An arginine on a surface loop of nucleoside 2-deoxyribosyltransferase offers a binder both a positive charge to pair with and a long hydrocarbon stem to lean against. It belongs to a site made of helix ends, short loops and the termini of the enzyme, approached here by a nanobody.

Target sequence: MAVYLAGPDVFLPDPAGRAAALKSVCARHGLRGVSPLDALDGGDPAGWAALPEPLRIARRNEAHIAACAGLIANLTPFRGPSADVGTVFELGFMRALGRPVFGWSNAAQPFAARTLGFLGEAAAPDGQGGWRDGEGLLVEAFTLPAGGALADNLMVDGAVHASGGHLVVRDIRPASRWTDLAAFEHVVQLAAAALVL

Starting nanobody: EVQLVESGGRLVRTGGSLRLSCAASGSNVILDRAGWFRQAPGKEREVVALIFNVDSYTWHADFVKGRFTISRDNAKNTVYLQMNSLKPEDTAVYYCAAYSAEVIKYYWGQGTQVTVSS

All structures and effects on binding here are computed, not measured. Residues are numbered sequentially along each chain, without an antibody scheme, and the arginine is target R99. Each mutant is built on and compared with the best design so far, called the reference.

## Y57M

Binder Y57, in CDR2, hydrogen bonds to the backbone of target A67 and rests against A67, C68 and R99. With methionine in its place, the nanobody is a far better predicted binder and becomes the reference.

M57 keeps only the contact with R99, so the contacts alone do not explain the gain. A flexible, nonpolar chain may fit along the arginine's stem more comfortably than a rigid ring.

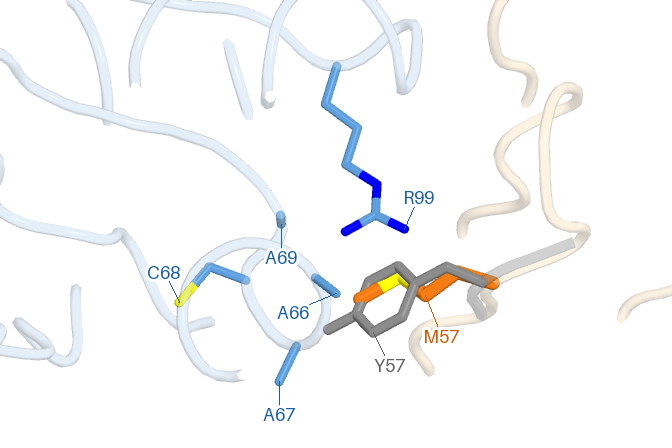
Y57M beside target A66, A67, C68, A69 and R99, with the old side chain in gray, the new one in orange and target residues in blue. These views use one predicted model apiece and draw its polar contacts as dashes; the discussion ignores those that don't recur across predictions.

## A101S

In CDR3, binder A101 only grazes target R95 and A162. Serine here is predicted to improve binding, and the change is kept.

The added hydroxyl hydrogen bonds to R95. The likely benefit is a polar partner for this arginine at little cost in space.

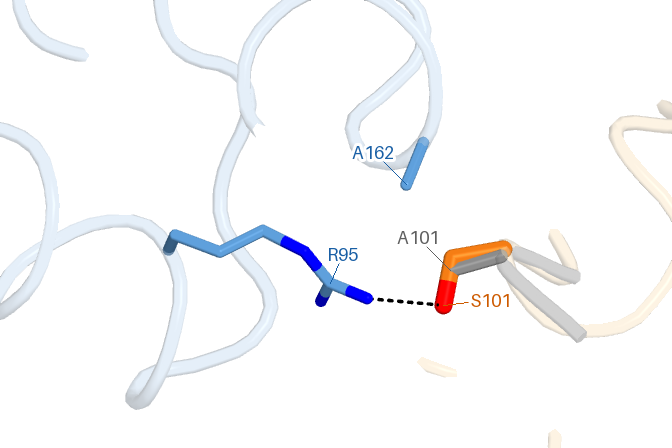
A101S with target R95 and A162.

## M57K/Y99W

Binder M57 lies against target R99, while the binder's own Y99, in CDR3, contacts target S163 and G164 and hydrogen bonds to the backbones of A162 and G164. The double mutant is a poorer predicted binder, so the reference stands.

K57 touches target A67 and R99, and W99 keeps the tyrosine's contacts except the hydrogen bond to G164. Either that loss or a positive charge placed beside an arginine could be responsible.

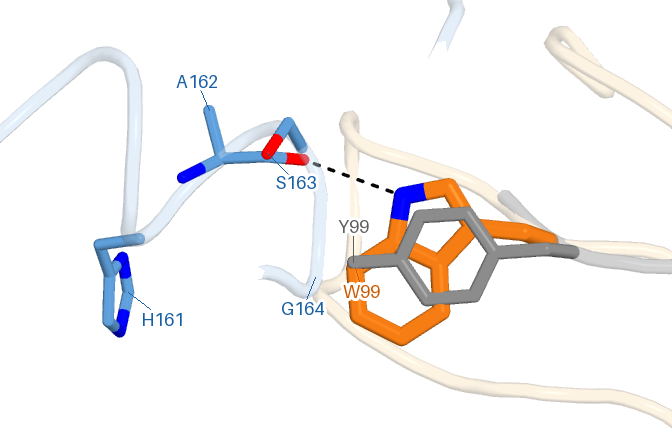
Y99W with target H161, A162, S163 and G164.

## R33Y/W59M

Binder R33, in CDR1, sits against target P100 and hydrogen bonds to the S163 backbone. Binder W59, in CDR2, covers target M1. Together the changes are predicted to be severely damaging, and neither is kept.

No reliable bound arrangement emerges for this mutant. Tyrosine lacks arginine's charge and flexible reach, and methionine offers less surface than tryptophan, but their effects cannot be separated here.

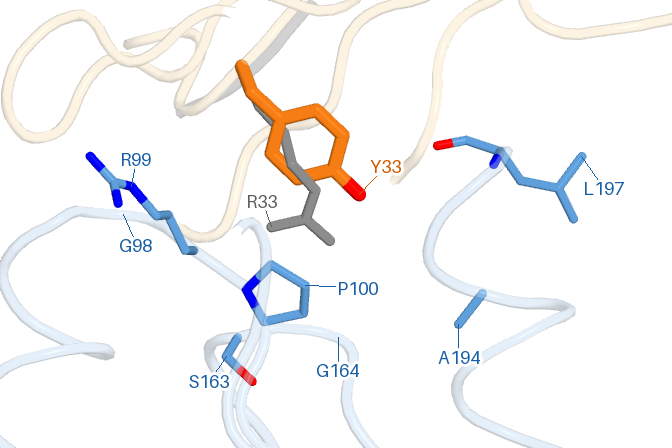
R33Y, overlaid on the reference pose, with target G98, R99, P100, S163, G164, A194 and L197.

## D55E/Y106W

Both changes enlarge a binder side chain: D55 in CDR2 forms a salt bridge with target R99, and Y106 in CDR3 leans on the target's last residue, L197. The result is a far poorer predicted binder and is set aside.

Its placement on the target is too uncertain to read contacts from. A longer acid might misalign the salt bridge, or the larger ring might crowd the end of the target chain.

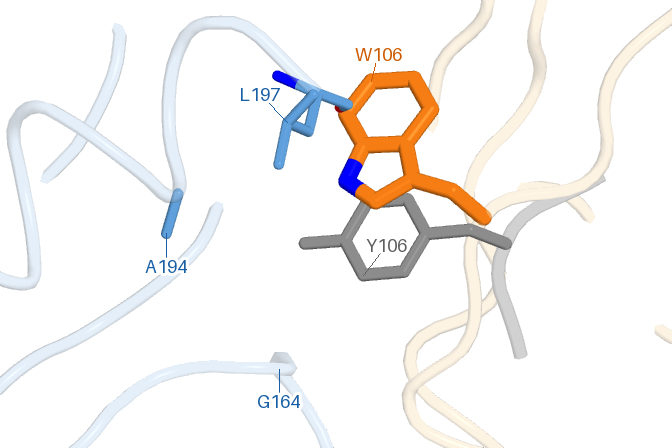
Y106W, overlaid on the reference pose, with target G164, A194 and L197.

## F52N/I104L

Binder F52, in CDR2, lies across target A69 and R99, and binder I104, in CDR3, meets target H161 and A162. This pair of changes is predicted to impair binding greatly and is dropped.

The mutant has no well-defined position on the target. Trading an aromatic ring for a small amide is the more drastic chemistry, although leucine's different branching could also matter.

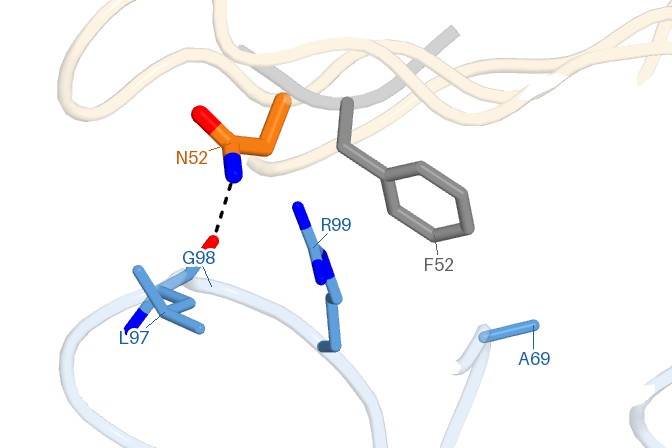
F52N with target A69, L97, G98 and R99.

## R33F

Here binder R33, with its contact to target P100 and hydrogen bond to the S163 backbone, is changed alone. Phenylalanine makes a far poorer predicted binder, and arginine stays.

The complex cannot be modelled with confidence, but a change at position 33 is evidently enough for a large predicted loss. Both mutants with a ring here fare badly, suggesting a need for a long, flexible hydrogen bond donor.

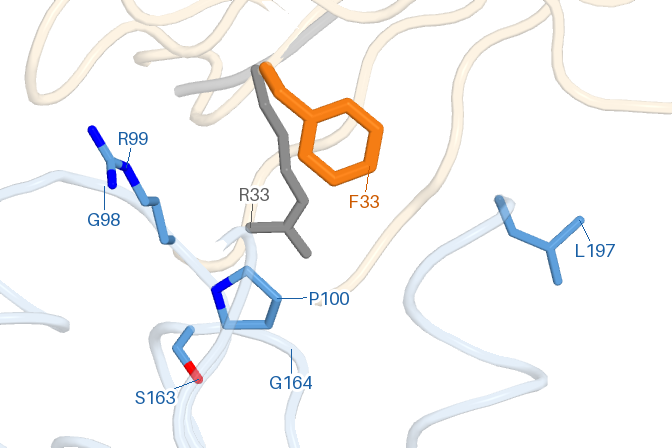
R33F, overlaid on the reference pose, with target G98, R99, P100, S163, G164 and L197.

## Y106M

Methionine replaces binder Y106, whose ring rests on target L197. The change is predicted to be tolerated, with no clear gain, so the reference keeps tyrosine.

M106 still meets L197, although binder framework residue W108 loses its contact with that leucine. Nonpolar surface seems to matter more at position 106 than an aromatic ring.

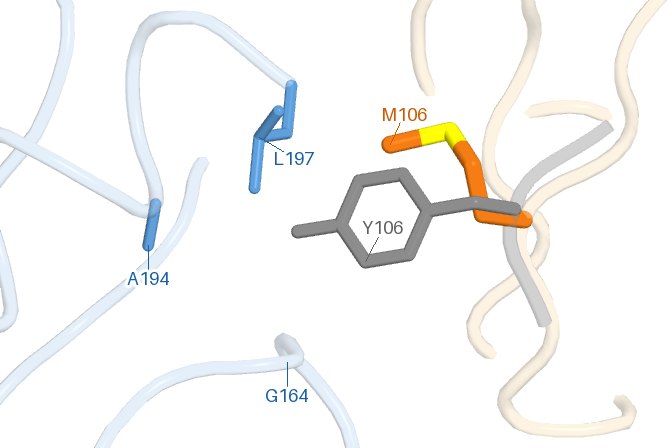
Y106M with target G164, A194 and L197.

## A34S/F52Y

Each change adds a hydroxyl. Binder A34, in CDR1, makes no consistent contact with the target, while binder F52 touches target A69 and R99. The combination is predicted to be advantageous and becomes the reference.

Y52 keeps the same partners, and S34 just brushes target L197. Elsewhere, binder R33 gains a contact with L197, binder L50 trades target M1 for V196, and binder W108 loses touch with L197. The gain may come from a small resettling of the interface, and neither change can take sole credit.

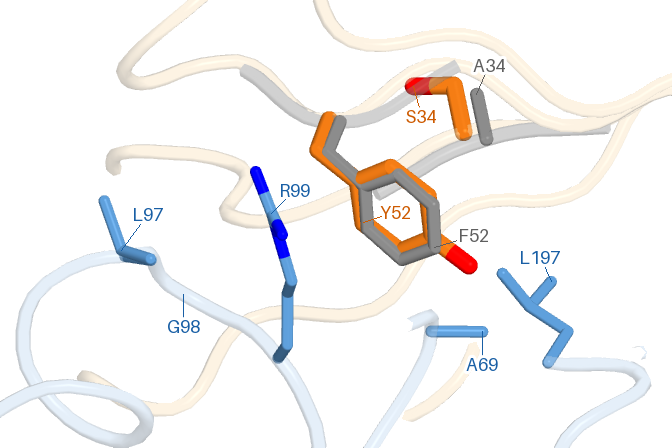
A34S/F52Y with target A69, L97, G98, R99 and L197.

## Y106I

In the current reference, binder Y106 both rests on target L197 and hydrogen bonds to its backbone. Isoleucine leaves predicted binding about the same and is not adopted.

I106 retains the nonpolar contact without the hydrogen bond. As with methionine, this suggests that covering the leucine is the position's main job.

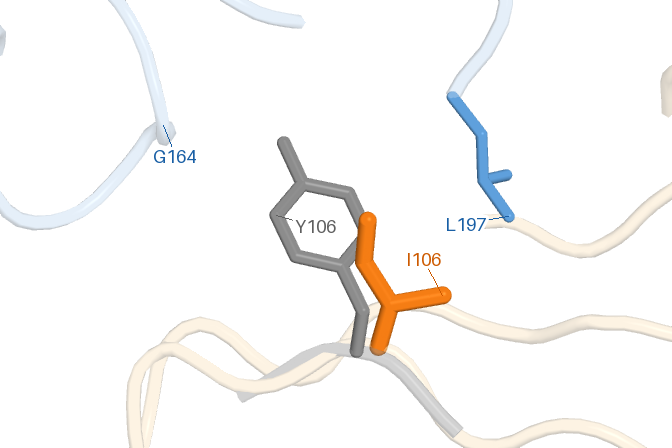
Y106I with target G164 and L197.

## S101V

Binder S101 hydrogen bonds to target R95 and sits against A162. Valine is predicted to impair binding, so serine remains.

V101 still touches A162, but the hydrogen bond is gone, as is a salt bridge between binder D32 and target R95. A branched, nonpolar group probably disturbs the polar network around that arginine.

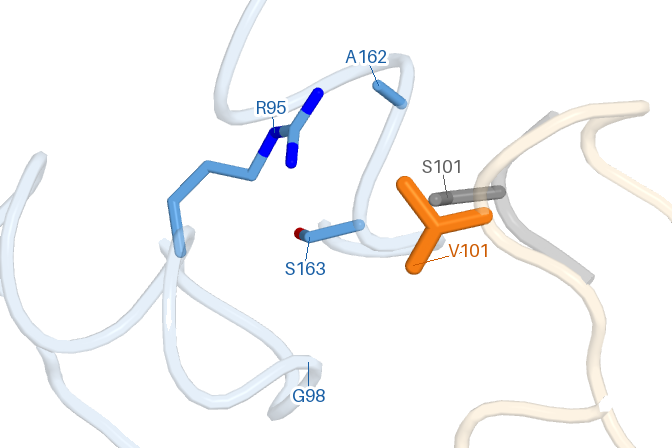
S101V with target R95, G98, A162 and S163.

## G35P

Binder G35, in CDR1, makes only glancing contact with target L197. The proline mutant is a poorer predicted binder and is discarded.

P35 has no lasting contact with the target, and binder R33 and L50 lose their contacts with target L197 and V196, respectively. Proline restricts the backbone and removes an amide hydrogen, so it may distort the structure that positions those residues.

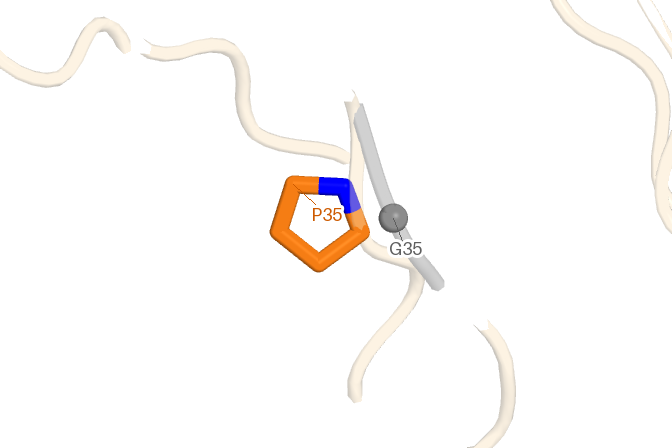
G35P, with no target residue close enough to be drawn.

## S101Y

Tyrosine puts a hydroxyl on a much larger frame at binder S101, which contacts target A162 and hydrogen bonds to R95. The change is predicted to be highly damaging, and the reference holds.

There is no trustworthy model of the new contacts. Since serine outperforms alanine, valine and tyrosine, the position appears to favor a side chain that is both small and polar.

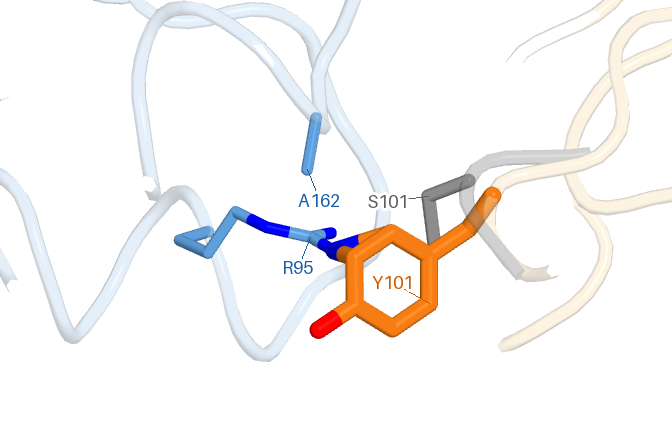
S101Y with target R95 and A162.

## Y52D

Binder Y52 lies against target A69 and R99, and aspartate brings a negative charge to that spot. Predicted binding is greatly impaired, so tyrosine is retained.

Where this mutant would sit is unclear. An acid near an arginine can look attractive, but R99 already pairs with binder D55. The likelier need at position 52 is a broad ring, which also fits the earlier mutant containing F52N.

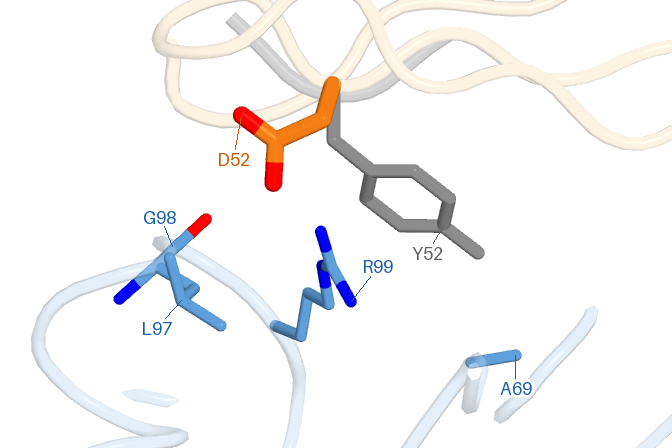
Y52D, overlaid on the reference pose, with target A69, L97, G98 and R99.

## M57T

Binder M57, resting along target R99, gives way to the shorter, polar threonine. This mutant is a poorer predicted binder, and methionine stays.

T57 forms a hydrogen bond to R99 in place of the nonpolar contact. That bond may not repay the cost of shedding water and losing methionine's close fit.

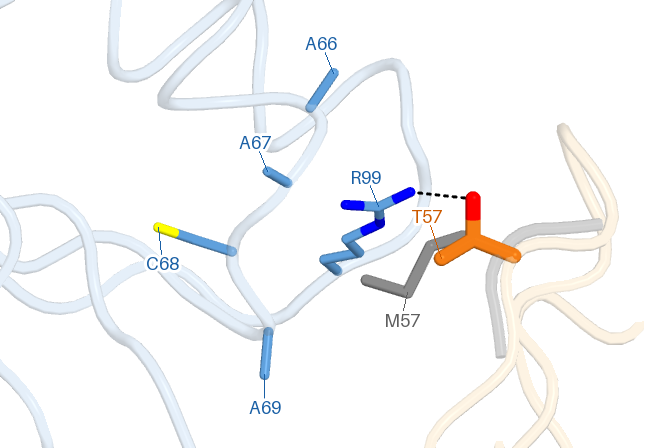
M57T with target A66, A67, C68, A69 and R99.

## What this target wants

The best design overall carries A34S/F52Y/Y57M/A101S and is a far better predicted binder than the starting nanobody, with a confidently modelled interface.

Final sequence: EVQLVESGGRLVRTGGSLRLSCAASGSNVILDRSGWFRQAPGKEREVVALIYNVDSMTWHADFVKGRFTISRDNAKNTVYLQMNSLKPEDTAVYYCAAYSSEVIKYYWGQGTQVTVSS

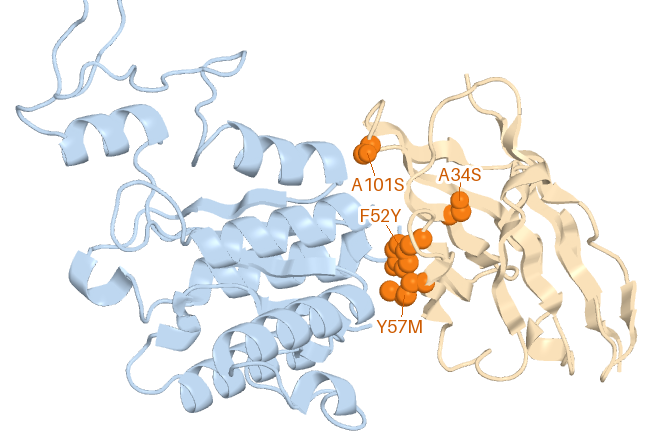
The whole final complex, with the target in pale blue, the binder in pale orange and the side chains that differ from the start as orange spheres.

The predictions favor treating the target's arginines differently. Target R99 takes its salt bridge from binder D55 and otherwise prefers close packing, from an aromatic ring at binder position 52 and methionine at 57. Target R95 prefers polar company, from binder D32 and a small hydroxyl at 101.

In the final model, binder R33 hydrogen bonds to the target backbone at G98 and S163, and binder Y99 does so at A162 and G164. Binder F37, V47, L50 and Y106 cover the target's nonpolar tail, V196 and L197, and methionine or isoleucine serves about as well at 106. Binder V54, W59 and I104 add further packing, though none is tested alone.

The predictions argue against a ring at binder position 33, proline at 35, a short acid at 52, tyrosine or threonine at 57, and branched or bulky side chains at 101. They favor a hydrogen bond where it fits without displacing good packing.